Scientist: The starting design is a 94-residue minibinder against UvsY from Kyanoviridae.

Target: MWKEDCKIDQNDLDTENFKVTVIHEKYLNLWSQFKLMLSDAEVKKNRMYKHKFEYYSGKAPASVYQEKPFNYKVLKGDLNTYIWADDEFIRTKQKMDYLETCINYLENVLKQCSNRGFQIKNVIELRKYENY

Starting binder: NSERREIKRLVRRIVRLEQRIIKLLRRAFNESDDPEVDDEAMRIGMEFIRAFANFVDILMEDDYEEQIKKLERLVDILEDLVDMLRRLLRRANQ

Co-folded model of the target and the binder:
């Protein structure tokens, strides 16, 4: 009845609801995708650490030393000094730090929107109800 | 009205470009051990994240006509990022 009289108002509400929905879905998608990339990078780093630990302690297969010779005996207490300085390990750590920075930036963007009075907060509250 | 339709069209285009960019970024991170490819992928990725902040700011704009202009510029930026990532991946695969 009175809803028919509010047609113009309904079109504006539809547009603003569309915007809020898109921001929510896009934030969640980006955040989750960067979190997945970080998780994958952590697994790769852990496996890299194991391989580097074996390599610098002299316990890798002979074929590894044929490709990249390493004849120095490293004391157990010094192994991390070699591993953490390894260029390949450093690159893996840098990728993780980058992904953490991206995630922090995304979270700060949402925080700034809330500080400016944008109603992302309502979308977050709806997410809580969807999980229950 | 035509402005509301145009905003929705541009937003849907941006969402599709975003989905493409994140797929390409994931491939760049996973498919290459080349430090130069990694560095460039990281730079493009940060530009992409800044584009999300820009998108949110644009959608807070009260003036639909100004919002449309800003959305059109954002589409151009995202299309450039797609092209940069495609070129990067071609170089990574030789």
């Amino acid at each position: 009845m009175w809803k028919e009289d509010c047609k113009i108002d309904q079109n504006d509400l539809d547009t603003e609801n569309f915007k809020v929905t898109v921001i929510h879905e896009k934030y969640l998608n980006l955040w989750s995708q960067f979190k997945l990339m970080l998780s994958d990078a952590e697994v790769k780093k852990n496996r890299m650490y194991k391989h580097k630990f074996e390599y610098y302690s002299g316990k890798a297969p002979a074929s590894v030393y044929q490709e990249k010779p390493f004849n120095y005996k490293v004391l157990k207490g010094d192994l991390n000094t070699y591993i953490w300085a390894d260029d390949e390990f450093i690159r893996t750590k840098q990728k993780m730090d980058y992904l953490e920075t991206c995630i922090n930036y995304l979270e700060n963007v949402l925080k700034q929107c809330s500080n400016r009075g944008f109603q992302i907060k309502n979308v977050i509250e709806l997410r809580k109800y969807e999980n229950y | 009205n035509s402005e509301r339709r145009e905003i929705k069209r541009l937003v849907r285009r941006i969402v599709r470009l975003e989905q493409r960019i994140i797929k390409l970024l994931r491939r760049a991170f996973n498919e290459s051990d080349d430090p130069e490819v990694d560095d460039e992928a990281m730079r493009i990725g940060m530009e992409f994240i800044r584009a999300f902040a820009n998108f949110v700011d644009i959608l807070m704009e009260d003036d639909y006509e100004e919002q449309i202009k800003k959305l059109e510029r954002l589409v151009d930026i995202l299309e450039d990022l797609v092209d940069m990532l495609r070129r990067l991946l071609r170089r990574a695969n030789q």

How does it sit?

Colleague: All structures and outcomes here are computed, not measured. Two binder helices make most of the contact. Binder F29, I49 and F52 cover a largely hydrophobic target surface including L30, F34, Y98 and Y105, with salt bridges nearby. Each mutant builds on the best design so far, the reference, and is compared with it. Replaced residues are always the binder's, and the partners they touch are the target's.

Scientist: What about P35N with I49L? In helix 2, P35 grazes R91, while I49 rests against F34, C102, Y105 and L106.

Colleague: This is a better predicted binder and becomes the reference. N35 hydrogen-bonds to R91, and L49 keeps all those partners but L106. New polar bonding or removal of a helical proline may help, though neither replacement is isolated.

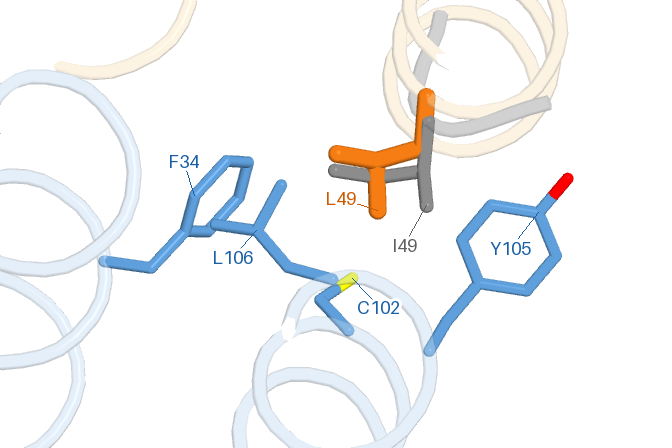
I49L beside F34, C102, Y105 and L106, with the old side chain gray, the new orange and target residues blue. Dashes in these pictures mark polar contacts in a single prediction; the text counts only contacts that most of the models share.

Scientist: And R4A, V15F and D39A? R4 forms salt bridges with D9 and D12, D39 forms one with R91, and V15 brushes V22 and K26.

Colleague: That gives a far poorer predicted binder. F15 meets K26, but the alanines lose those bridges. Lost charge pairing or the added bulk could be responsible.

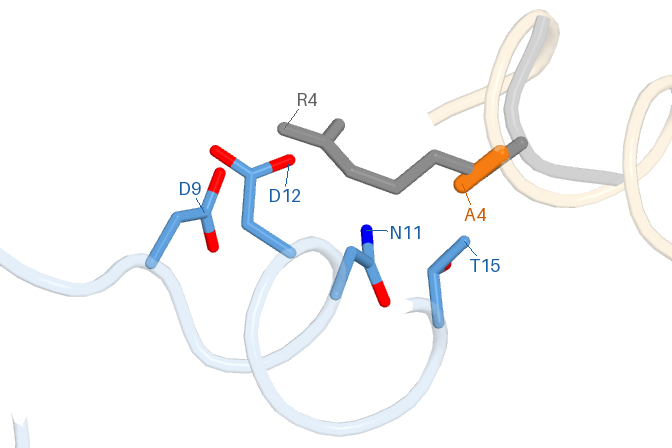
R4A near target D9, N11, D12 and T15.

Scientist: Take N35R, F55L and M60Q, all in helix 2. N35 bonds to R91, F55 touches V22, and M60 lies against R116.

Colleague: The mutant is a much poorer predicted binder. R35 touches R91 without hydrogen bonds, while L55 and Q60 only skim Y27 and R116, respectively. The helix seems to loosen at both ends.

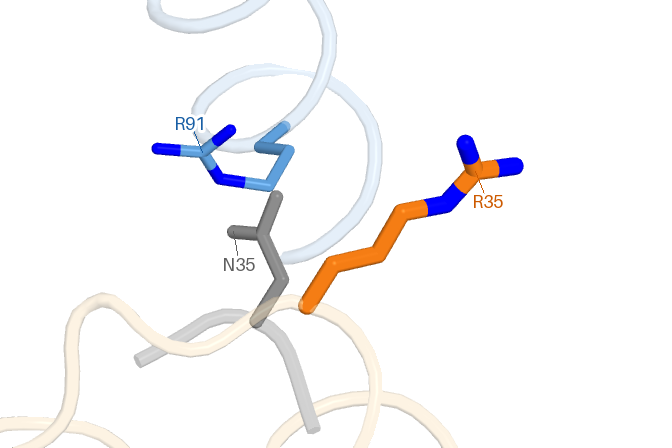
N35R beside target R91.

Scientist: How do F29W and F48A fare? F29, in helix 1, contacts M37, Y98 and L99, and F48 contacts L30.

Colleague: They make a far poorer predicted binder. W29 trades L99 for K95, and A48 has no stable contact. Removing the ring at 48 may leave a hollow, or tryptophan may fit awkwardly.

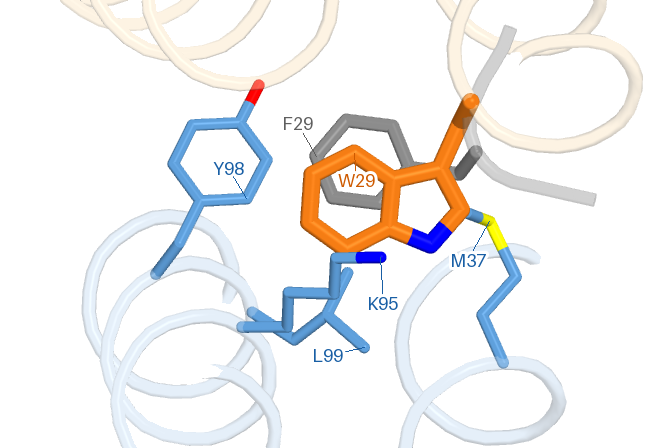
F29W among target M37, K95, Y98 and L99.

Scientist: What of F29M, N35Q and F52N? F29 has its hydrophobic patch, N35 has R91, and F52 spans K26, Y27, L30, L106 and V109.

Colleague: A poorer predicted binder results. M29 loses M37, and Q35 lacks the R91 hydrogen bonds. N52 bonds to K26 and Y27, which probably cannot repay the lost hydrophobic burial.

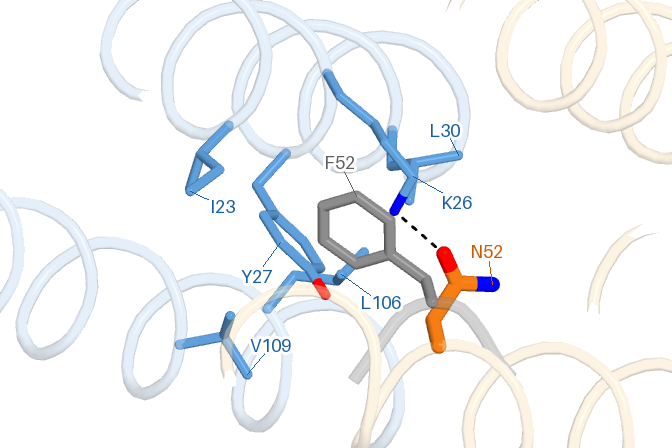
F52N with target residues including K26, Y27, L30, L106 and V109.

Scientist: Suppose we combine F29I, L49M and L59I. F29 sits by M37, Y98 and L99, L49 by F34, C102 and Y105, and L59 by K19 and I23.

Colleague: It is a far poorer predicted binder. I59 keeps its partners, but I29 loses M37 and L99, and M49 loses F34. All remain hydrophobic, so shape apparently matters too.

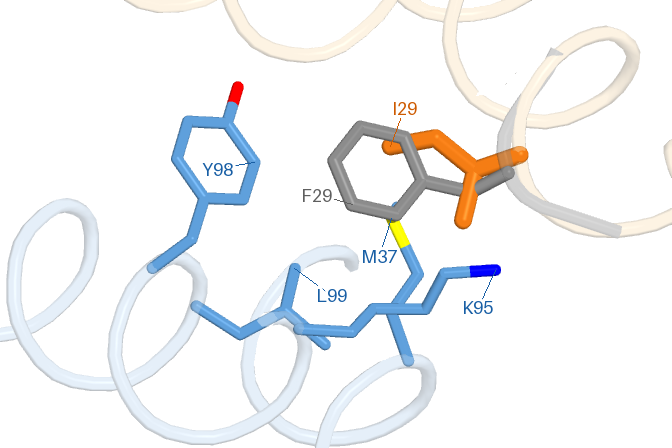
F29I beside target M37, K95, Y98 and L99.

Scientist: And D38N, A41L and M60I? D38 pairs with K95, A41 grazes Y98, and M60 contacts R116.

Colleague: This mutant is a poorer predicted binder. N38 cannot form the salt bridge, L41 still only grazes Y98, and I60 has no lasting partner. The larger leucine seemingly does little to offset the losses.

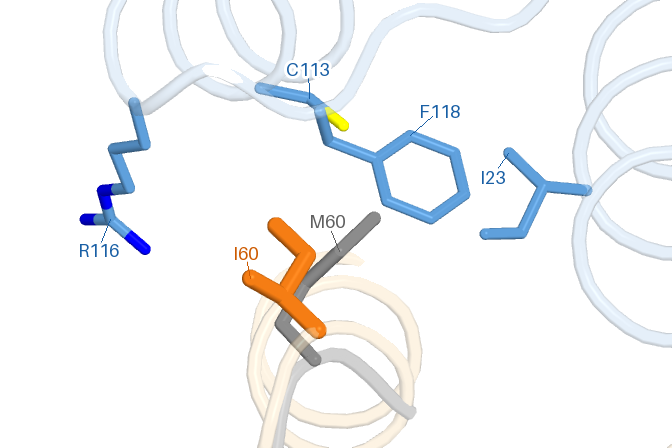
M60I near target I23, C113, R116 and F118.

Scientist: What happens with R4A, F29I and N35D? R4 bridges to D9 and D12, F29 covers M37, Y98 and L99, and N35 bonds to R91.

Colleague: It is a comparable predicted binder, so the reference stays. A4 touches only T15, I29 makes just a backbone hydrogen bond to K95, and D35 gains a salt bridge with R91. That bridge may compensate, or R4A and F29I may cost little, leaving their earlier companions under suspicion.

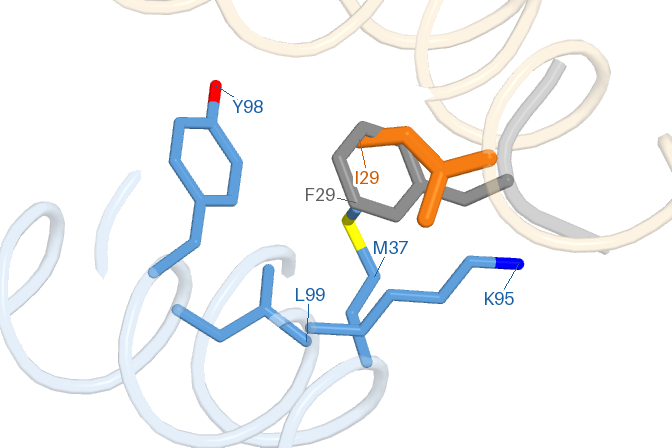
F29I against target M37, K95, Y98 and L99.

Scientist: Consider V15R and R26G in helix 1. V15 lightly touches V22 and K26, while R26 hydrogen-bonds to Q33 and lies along L36 and M37.

Colleague: The pair yields a much poorer predicted binder. It cannot be placed reliably, so contacts offer no explanation. Glycine might destabilize the helix, and target K26 might repel the new arginine.

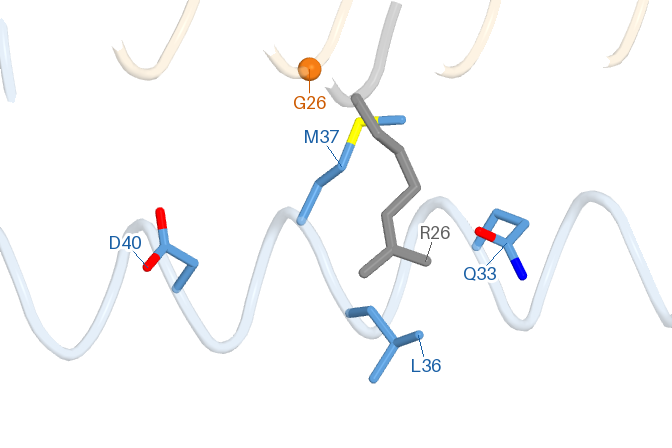
R26G near target Q33, L36, M37 and D40.

Scientist: How about L49V and M60R? L49 meets F34, C102 and Y105, and M60 meets R116.

Colleague: That is a poorer predicted binder. Both keep their partners and V49 adds L106, so these contacts don't explain it. Valine's low helix propensity or the positive charge beside target R116 could contribute.

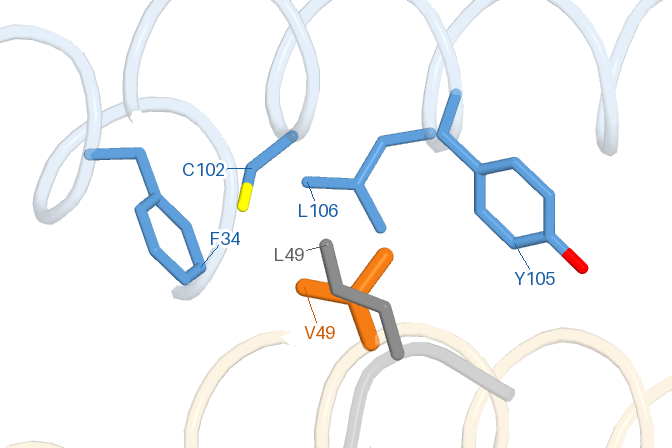
L49V among target F34, C102, Y105 and L106.

Scientist: And V11A with L49M? V11, in helix 1, nestles against F18 and V22, while L49 occupies the site by F34.

Colleague: Together they make a far poorer predicted binder. A11 scarcely reaches F18, and M49 exchanges F34 for L106. Packing probably suffers at two separate patches.

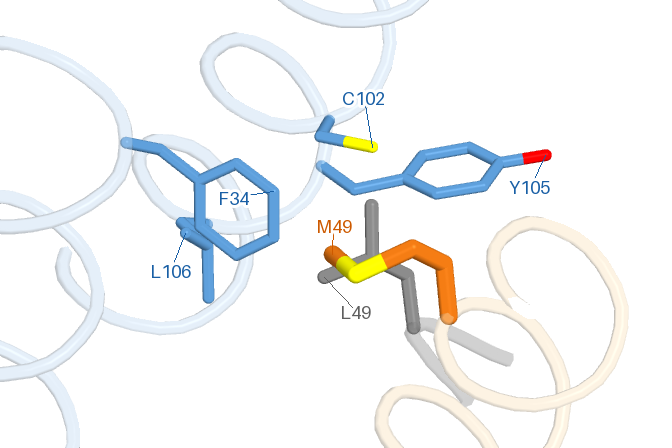
L49M beside target F34, C102, Y105 and L106.

Scientist: What do Q19I, F29Y and F52M do? Q19 skims K26, F29 touches M37, Y98 and L99, and F52 reaches from K26 and L30 across to V109.

Colleague: The result is a much poorer predicted binder. I19 only brushes L30, Y29 loses L99, and M52 gains Y105 but gives up K26, L30 and V109. A flexible chain may substitute badly for that broad ring.

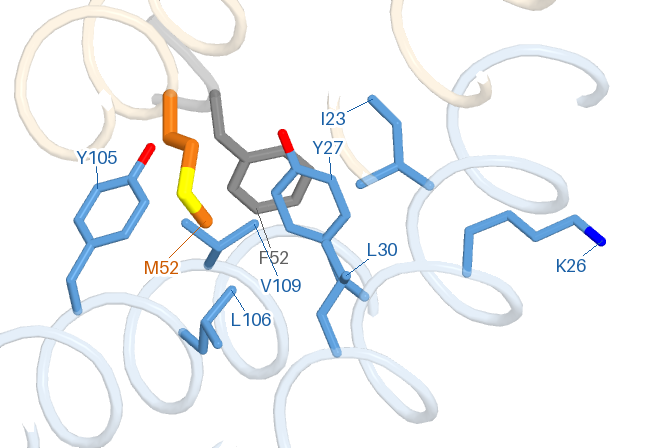
F52M with target residues including K26, Y27, L30, Y105 and L106.

Scientist: Take R26S and F29H. R26 bonds to Q33 and touches L36 and M37, and F29 shares M37 while covering Y98 and L99.

Colleague: This is a far poorer predicted binder. S26 retains only M37, and H29 contacts K95 and Y98. A short serine and a more polar ring likely cover this patch less well.

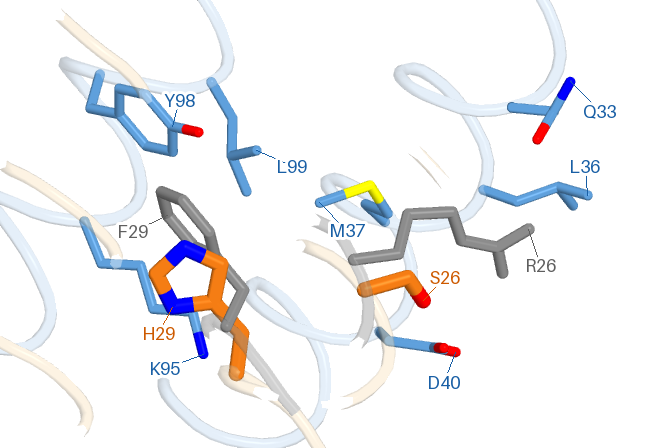
F29H and R26S near target Q33, L36, M37, K95, Y98 and L99.

Scientist: What about V15N and L49Y? V15 is just within reach of V22 and K26, and L49 lies against F34, C102 and Y105.

Colleague: They produce a much poorer predicted binder. N15 contacts K26, Y49 swaps F34 for T101, and neighboring binder F48 loses target L30. Tyrosine may be too bulky here, and asparagine may weaken helix 1.

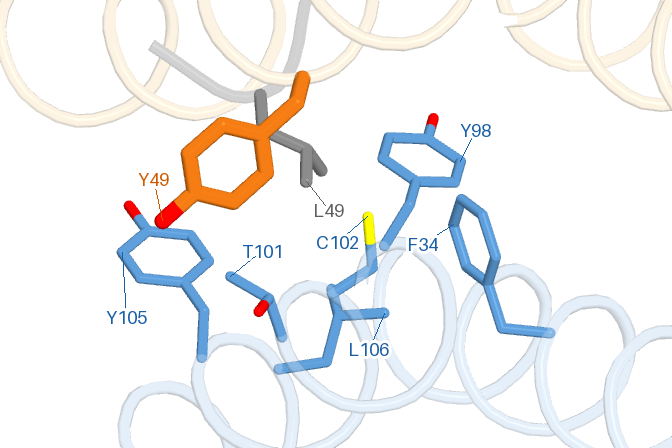
L49Y among target residues including F34, T101, C102 and Y105.

Scientist: And R12Q, N30F and Q67R? R12 leans on F18, N30 grazes D40 and K44, and Q67, in helix 3, hydrogen-bonds to K19.

Colleague: The mutant is a far poorer predicted binder. F30 gains packing against M37 and D40, but Q12 leaves F18, as do binder K8 and V11. R67 pairs with E16 yet sits near positive K19. Uncovering target F18 and crowding like charges are plausible costs.

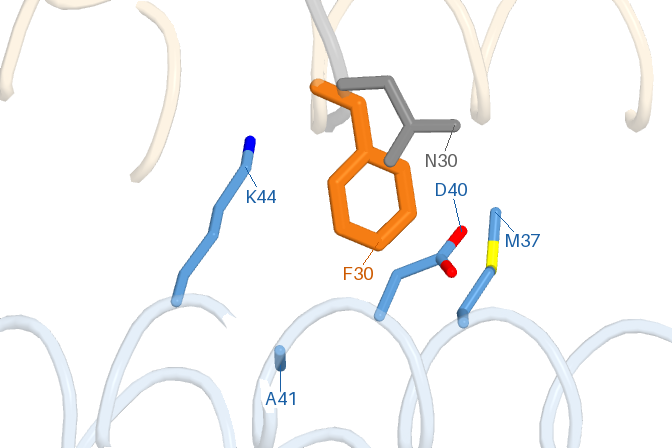
N30F beside target M37, D40, A41 and K44.

Scientist: How do E18L and L49A turn out? E18, in helix 1, rests on K26, and L49 on F34, C102 and Y105.

Colleague: They give a much poorer predicted binder. L18 finds no steady partner, and A49 keeps only Y105. Alanine probably underfills the site, though losing the acid near target K26 may also matter.

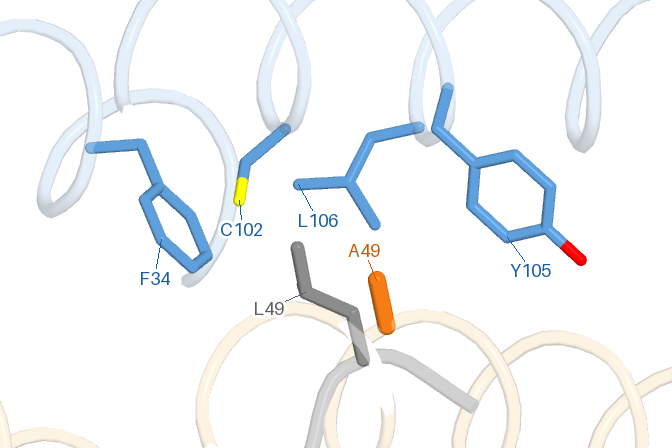
L49A near target F34, C102, Y105 and L106.

Scientist: What of A53K, V56I and M60Q in helix 2? A53 touches Y105 and V109, V56 touches I23, V109 and C113, and M60 contacts R116.

Colleague: This is a better predicted binder and becomes the reference. K53 keeps Y105, I56 trades C113 for Y27, and Q60 hydrogen-bonds to the backbone of M1 and lies against W2. Binder E18 also bonds to target Y27. Fuller packing and new polar bonds may help, but M60Q also appears in a much poorer predicted binder, so credit belongs to the combination.

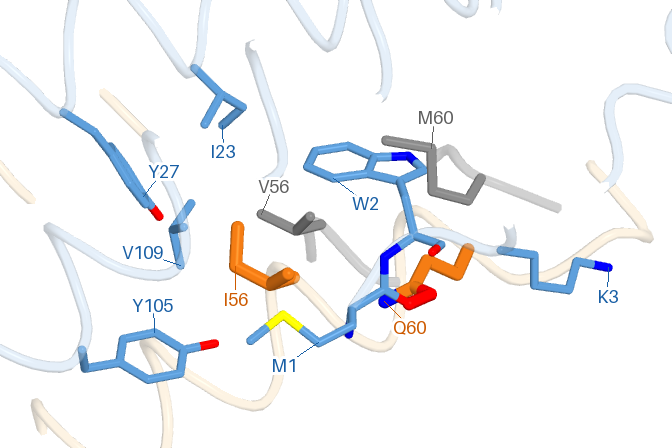
V56I and M60Q with target residues including M1, W2, I23, Y27 and V109.

Scientist: Which design is best overall?

Colleague: The one carrying P35N, I49L, A53K, V56I and M60Q. It is a far better predicted binder than the start, with a confidently modelled interface.

Its sequence: NSERREIKRLVRRIVRLEQRIIKLLRRAFNESDDNEVDDEAMRIGMEFLRAFKNFIDILQEDDYEEQIKKLERLVDILEDLVDMLRRLLRRANQ

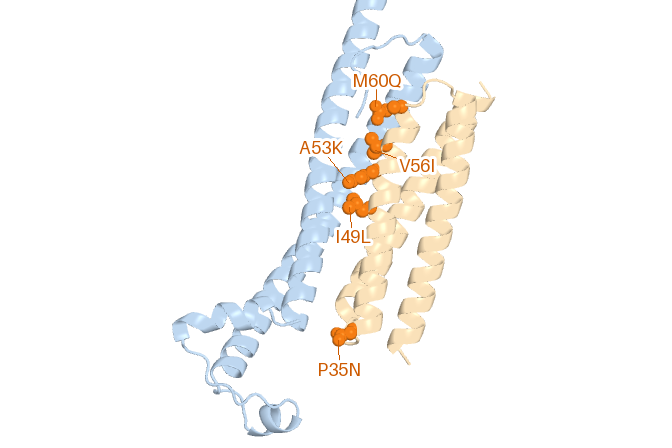
The final complex, with the target pale blue, the binder pale orange and side chains differing from the start as orange spheres.

Scientist: So what does this target want from a binder?

Colleague: The predictions favor a fitted hydrophobic center with polar edges, though replacements come in groups, so individual preferences are inferred. On the binder, that means phenylalanines at 48 and 52 over target L30 and F34, leucine at 49 by target C102, and F55, I56 and L59 around target I23. Binder V11 and R12 cover target F18, while binder R26 and F29 cover target M37, although isoleucine at 29 is tolerated in one combination.

At the edges, they favor binder acids at 38 and 39 facing target K95 and R91, a small polar residue at 35, and glutamine at 60 alongside binder K53 and I56. They disfavor combinations that shrink the central rings, swap leucine 49 for alanine, valine, methionine or tyrosine, put glycine at 26, or bring arginine beside target K19 or R116.